# Nanobody recognition of a ToxN/AbiQ family toxin

The target was a ToxN/AbiQ family toxin of a type III toxin-antitoxin system from Mycoplasmatota.

Target sequence: MNELDNKYELKMNKIVFCEIDIDYLKSLYEFDNEVSYNQNYKKHIKAHLGILTSIQNNTFIIPLTSPKEKHLKISNNSNQIEKMFDQDNNSLGVLLIQKIIPVSEILIKRINIEKDKKYGNLILKQLNYIKKNKARILKKVNTHYDKVMNNKKIKFSTNLPADINFLKNYLK

Starting nanobody, numbered sequentially along the chain, as is the target: QLQLVESGGGLVQAGGSMRLSCAASRNFGIAIMGWHRQAPGKQRELVAKIARIGSEYADSVKGRFTISRDNTKNTVYLQMNSLKVEDTAVYYCAAYTPKENKQYWGQGTQVTVSS

Co-folded model of the target and the binder:
Amino acid sequence: MNELDNKYELKMNKIVFCEIDIDYLKSLYEFDNEVSYNQNYKKHIKAHLGILTSIQNNTFIIPLTSPKEKHLKISNNSNQIEKMFDQDNNSLGVLLIQKIIPVSEILIKRINIEKDKKYGNLILKQLNYIKKNKARILKKVNTHYDKVMNNKKIKFSTNLPADINFLKNYLK
Amino acid sequence: QLQLVESGGGLVQAGGSMRLSCAASRNFGIAIMGWHRQAPGKQRELVAKIARIGSEYADSVKGRFTISRDNTKNTVYLQMNSLKVEDTAVYYCAAYTPKENKQYWGQGTQVTVSS
Repeated sequence: MNELDNKYELKMNKIVFCEIDIDYLKSLYEFDNEVSYNQNYKKHIKAHLGILTSIQNNTFIIPLTSPKEKHLKISNNSNQIEKMFDQDNNSLGVLLIQKIIPVSEILIKRINIEKDKKYGNLILKQLNYIKKNKARILKKVNTHYDKVMNNKKIKFSTNLPADINFLKNYLK
Repeated sequence: QLQLVESGGGLVQAGGSMRLSCAASRNFGIAIMGWHRQAPGKQRELVAKIARIGSEYADSVKGRFTISRDNTKNTVYLQMNSLKVEDTAVYYCAAYTPKENKQYWGQGTQVTVSS
């Protein structure tokens, strides 16, 4: 894949954490089972967190989750995920690049980390990691984006072309 | 089937206020509700829409109109303040049901703003 030939290059001027409309996320998961969705949402209601990014006038969320056993088996050289660690090699969580989904402004709530006390010190460490590794993370995201947009279906990845169309209908 | 019933329209003087209501015949499966309008000789245009956590407004009504949703009554409201003659239109309630992938429309309510 040649990133210089890719007109779908990601542009991210600022890293923003967001909560996602849970009704939308549930509806999208029912349409595309590769979407990252917590089946226990109703019992343990939590905001879904992700990184807001924009590609070609479309807005996307890259989900952030705690590390799972299946993630440990994936190389951090893979474009599928970004495993984050602090300076002591403690996990800061996993960016699920392959689980990227489309969103719009009506479906997200931007988090002000400094004012919103329900988010602890972990999110600050995650933000610092992403800022320090921004170029590598952007390269992974753009590489994955180009791959899924040029193929109809990639195993274990969200079907982004179909999900974009789903969003357009959702917003009508 | 989903039925949408608008109410609250009528005649109002420029600079005045009006509140539209739209009641849905069921309270489940509706992701987004909103309002569109159509002036004589013009295409139907979005006025405002509301989801669980967000809302969106046409540029022409920002700061003057407020959309809200009563989660207990399956009802969406449009509060219209500082009305202008150019706000004169038929206002239609809309609701989107993702499971059916279908947009439903009300029959419309006339809003007339006189100078």

Every structure and binding effect described here was computed rather than measured.

## Round 1: A31Y, G54Y and Y96D

In the starting binder, the first parent sequence, Ala31 (CDR1) lay against target Tyr170, and Tyr96 (CDR3) against target Asn169 and Tyr170. Gly54 (CDR2) shared a backbone hydrogen bond with target Ile106. Together, the changes were predicted to reduce affinity greatly and were discarded. No reliable binding geometry emerged. Crowding by the new tyrosines or lost aromatic packing may have contributed.

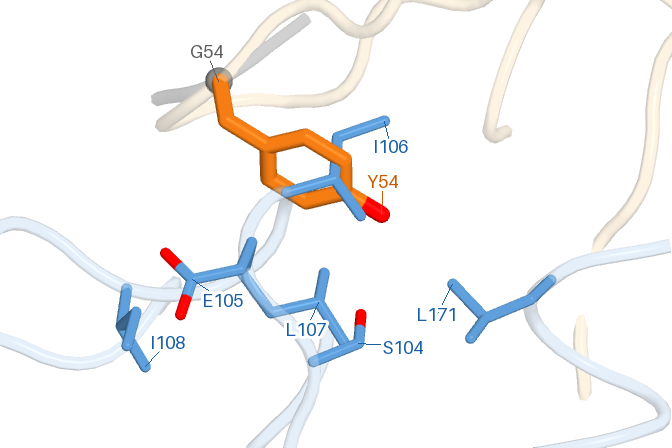
G54Y overlaid on the parent pose near target Ile106 and Leu107, with the old residue gray, the new orange and the target blue. Only one of the repeated predictions is pictured each time, with dashes for its possible hydrogen bonds; the text goes by what most predictions agree on, which may be fewer bonds.

## Round 2: Y96F

This change removed the hydroxyl from binder Tyr96, beside target Asn169 and Tyr170. It was about neutral for predicted binding and was not kept. Phe96 retained only the Tyr170 contact, suggesting that the ring mattered more than the hydroxyl.

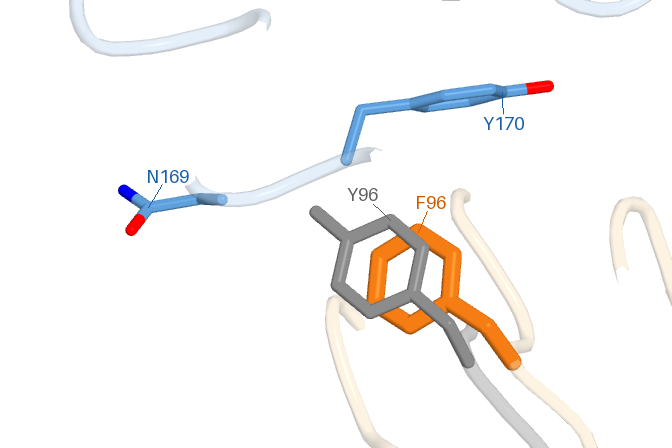
Y96F beside target Asn169 and Tyr170.

## Round 3: K49Y, E56M and Y96H

In CDR2, Lys49 rested on target Ile106 and hydrogen-bonded to the backbone of target Leu171, while Glu56 grazed Ile106. Binder Tyr96 met target Asn169 and Tyr170. For these changes, the model expected binding to fall sharply, and the parent sequence stood. The variant could not be placed confidently, and the individual effects could not be separated.

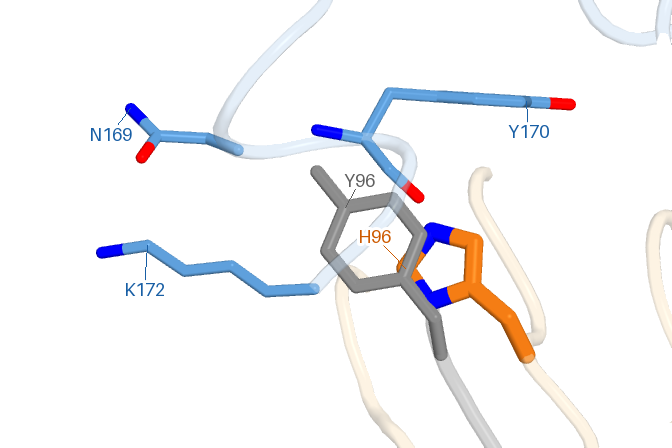
Y96H near target Asn169, Tyr170 and Lys172.

## Round 4: P98G

Pro98 in CDR3 sat against two helical target residues, Ser27 and Tyr170. Introducing P98G greatly decreased the binder's computed affinity, so proline stayed. The new contacts were uncertain, but glycine probably both removed packing surface and loosened the loop.

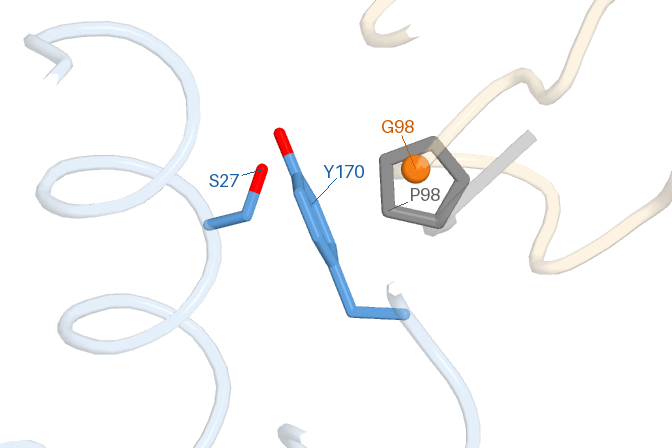
P98G beside target Ser27 and Tyr170.

## Round 5: K49L, I53H and Q103E

Binder Lys49 engaged target Ile106 and Leu171, and Ile53 (CDR2) nestled among target Ile20, Asp21, Leu107 and Ile108. Gln103 (CDR3) brushed target Lys172. Against the parent sequence, the combination was predicted to leave a far poorer binder and was dropped. No dependable pose was found. Polar histidine may have suited the largely aliphatic patch badly, though it was not tested alone.

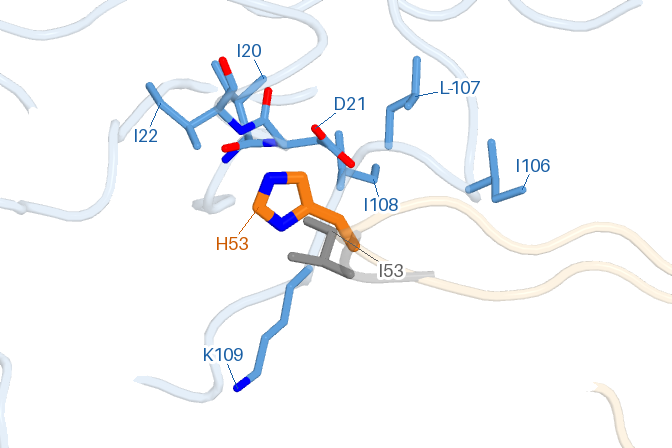
I53H overlaid on the parent pose among target Ile20, Asp21, Leu107 and Ile108.

## Round 6: P98N

Asparagine replaced the binder proline that met target Ser27 and Tyr170. In its presence, modelled binding appeared severely diminished, and the parent sequence was retained. The pose was unresolved. A polar side chain presumably reproduced neither the ring's fit nor its backbone restraint.

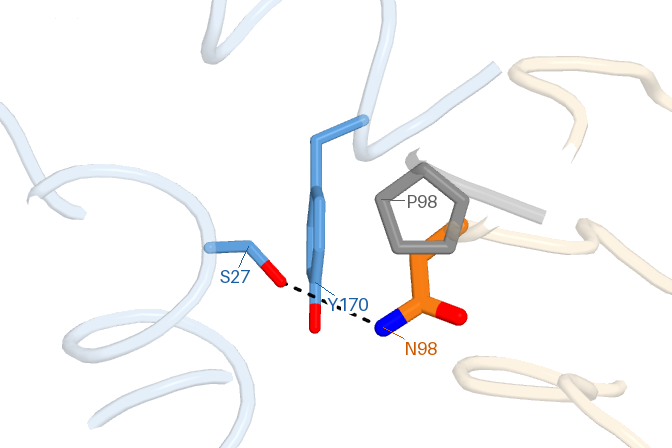
P98N beside target Ser27 and Tyr170.

## Round 7: R52E

Arg52 in CDR2 lay along target Ile22 and Asp23, forming a salt bridge to Asp23 and a backbone hydrogen bond to target Asp21. R52E, compared with the parent sequence, was predicted to reduce affinity and was set aside. Although no trustworthy pose resulted, repulsion between glutamate and Asp23 was a likely cause.

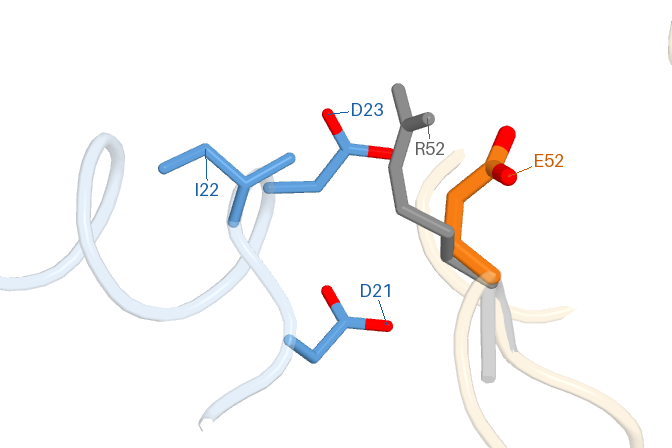
R52E near target Asp21, Ile22 and Asp23.

## Round 8: A31L, K49I and Y96W

Binder Ala31 and Tyr96 both touched target Tyr170, while binder Lys49 bonded to the backbone of target Leu171. The changes badly hurt predicted binding and were not adopted. Their contacts could not be assigned. Extra bulk around Tyr170 and loss of the lysine's hydrogen bond were both plausible causes.

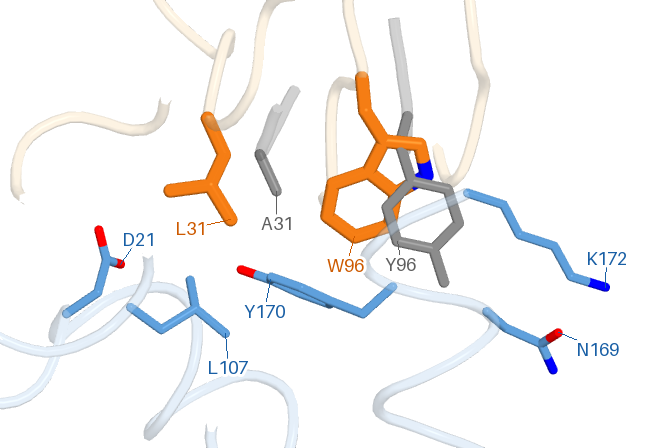
Y96W and A31L near target Asp21, Leu107, Asn169 and Tyr170.

## Round 9: S55D

Ser55 in CDR2 made only glancing contact with target Ile106. For S55D, the model expected binding to fall steeply, so serine remained. The variant had no settled pose, and so slight a contact did not explain the loss. A carboxylate may have been costly to shield from water beside Ile106.

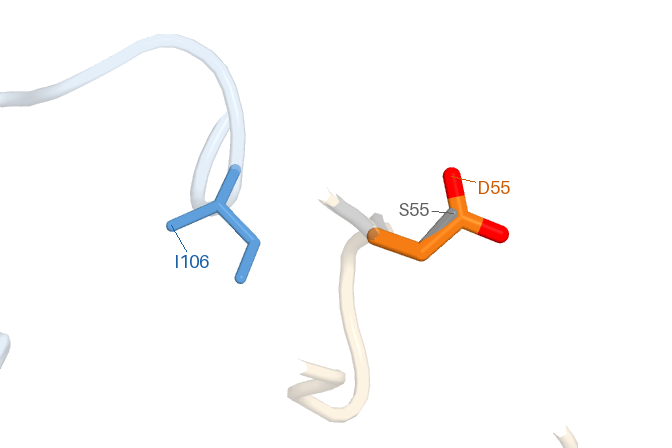
S55D overlaid on the parent pose beside target Ile106.

## Round 10: I32E, S55P and N101V

Ile32 (CDR1) pressed against target Tyr170 and Leu171. Binder Ser55 and Asn101 (CDR3) skimmed target Ile106 and Asn169, respectively. Introducing the changes markedly decreased predicted affinity, and none was kept. The binder's placement was uncertain. Glutamate may have disrupted a hydrophobic contact, or proline may have distorted CDR2.

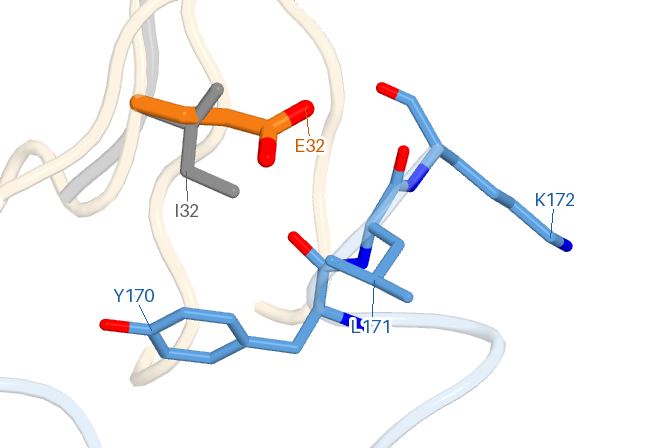
I32E overlaid on the parent pose near target Tyr170, Leu171 and Lys172.

## Round 11: K49L

Binder Lys49, which contacted target Ile106 and the Leu171 backbone, was now changed alone. K49L was predicted to leave a much poorer binder, and lysine stayed. No convincing pose emerged. Like the tyrosine and isoleucine tried here, leucine lacked the long, amine-tipped chain, suggesting that the hydrogen bond to Leu171 mattered.

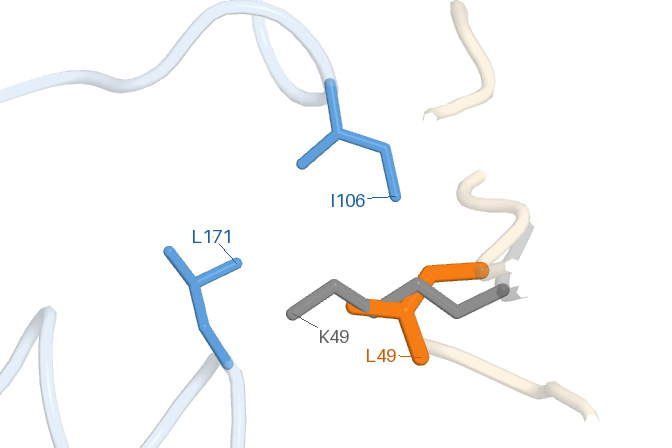
K49L near target Ile106 and Leu171.

## Round 12: P98L

This change put a larger hydrophobic residue in place of binder Pro98, against target Ser27 and Tyr170. With leucine present, computed binding appeared greatly diminished, and the change was discarded. Its contacts were undetermined. Taken with glycine and asparagine, it implied a need for proline's shape and rigidity that hydrophobicity could not meet.

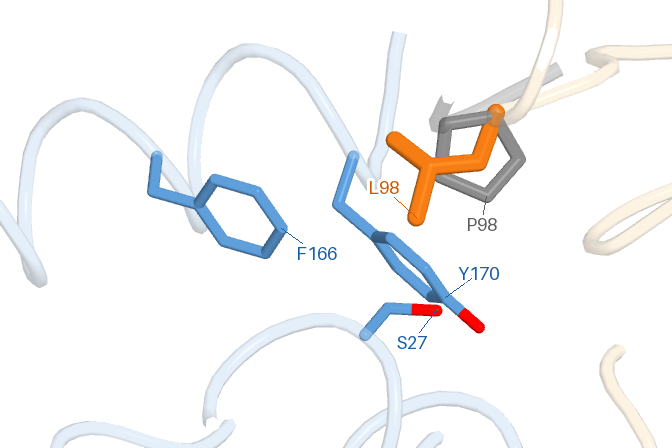
P98L near target Ser27, Phe166 and Tyr170.

## Round 13: G54S, S55R and P98K

Binder Gly54 and Ser55 adjoined target Ile106, while binder Pro98 met target Ser27 and Tyr170. The changes were predicted to reduce affinity heavily relative to the parent sequence, which stood. No pose was reliable. Losing proline could have sufficed, so the CDR2 changes could not be judged.

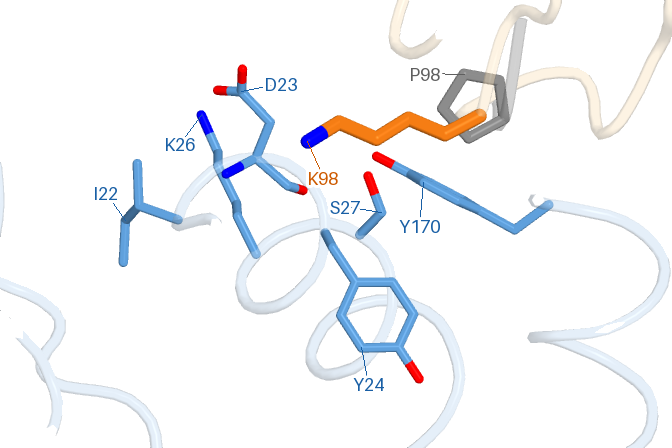
P98K overlaid on the parent pose near target Asp23, Lys26, Ser27 and Tyr170.

## Round 14: N101S

Binder Asn101 lightly touched target Asn169. The N101S change was essentially neutral for predicted binding and was not carried forward. Ser101 made no persistent target contact, suggesting that the original one had contributed little.

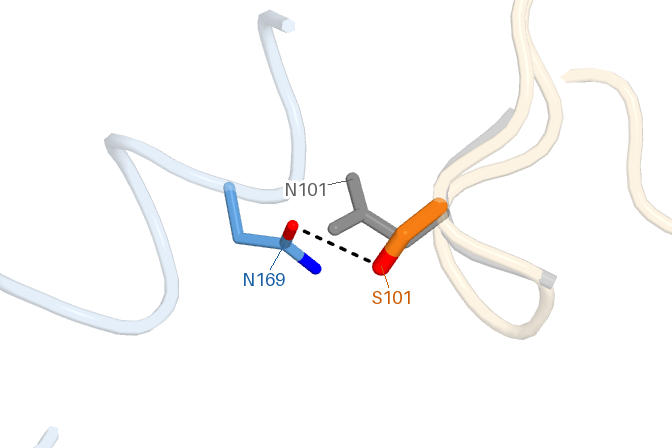
N101S near target Asn169, with the parent binder overlaid on the new pose.

## Round 15: E56M

Binder Glu56 lay just within reach of target Ile106. For E56M alone, the model expected binding to rise, and the variant became the parent sequence. Met56 packed against Ile106, although binder Ile32 lost its contact with target Leu171. A flexible, nonpolar side chain probably suited isoleucine better than a carboxylate did, a benefit apparently masked by the accompanying changes in round 3.

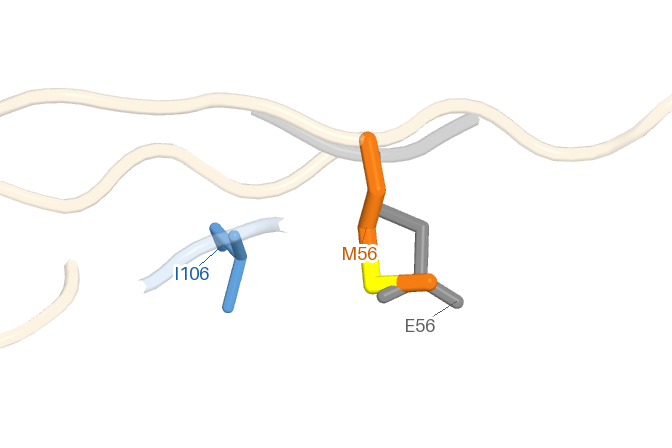
E56M beside target Ile106.

## Round 16: A31G, T97V and E100T

Binder Ala31 rested on target Tyr170, whereas Thr97 and Glu100 in CDR3 had no lasting target contact. Introducing these changes alongside Met56 increased predicted affinity, and all were kept. Gly31 only grazed Tyr170, and neither Val97 nor Thr100 engaged the target steadily. Binder Ile32 gained target Ile106 and regained Leu171, while binder Arg52 gained packing against target Asp23. The loops may have settled more favorably, but no single change could be credited.

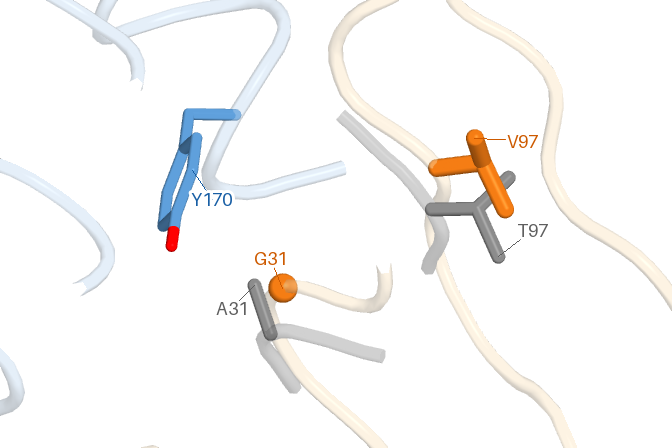
A31G and T97V with target Tyr170.

## What the predictions favored

The best design carried A31G, E56M, T97V and E100T. It had a confidently modelled interface and was predicted to bind far better than the starting nanobody.

Final sequence: QLQLVESGGGLVQAGGSMRLSCAASRNFGIGIMGWHRQAPGKQRELVAKIARIGSMYADSVKGRFTISRDNTKNTVYLQMNSLKVEDTAVYYCAAYVPKTNKQYWGQGTQVTVSS

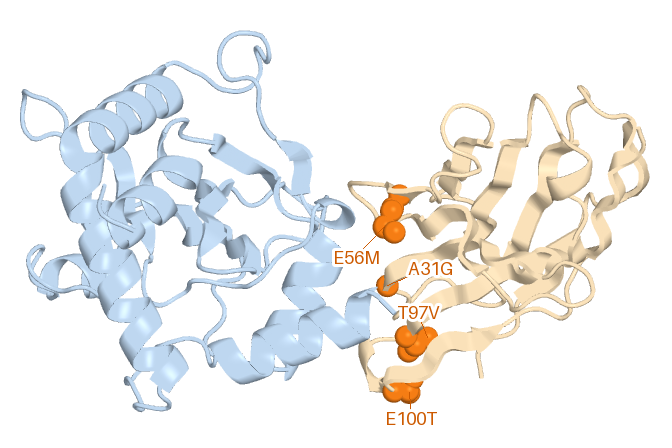
The final complex, with the target pale blue, the binder pale orange and the changed side chains as orange spheres.

In CDR2, the predictions favored Lys49 for bonding to the target's Leu171 backbone and a positive Arg52 opposite target Asp23. Aliphatic Ile53 covered the target's strands around Ile20 and Ile108, and Gly54 paired with the backbone of target Ile106, though neither was changed alone. Nonpolar methionine was preferred to glutamate at binder position 56, even though it was not among the final model's main contacts.

Around target Tyr170, they favored a binder with hydrophobic Ile32, a tyrosine or phenylalanine ring at 96, proline at 98 and, more tentatively, a small residue at 31. Binder Asn101 finally met target Asn169 and hydrogen-bonded to target Lys172, although serine had been tolerated there earlier.

The predictions argued most directly against replacing the binder's Pro98, exchanging Lys49 for a hydrophobic residue, or placing a negative charge at position 52 or 55.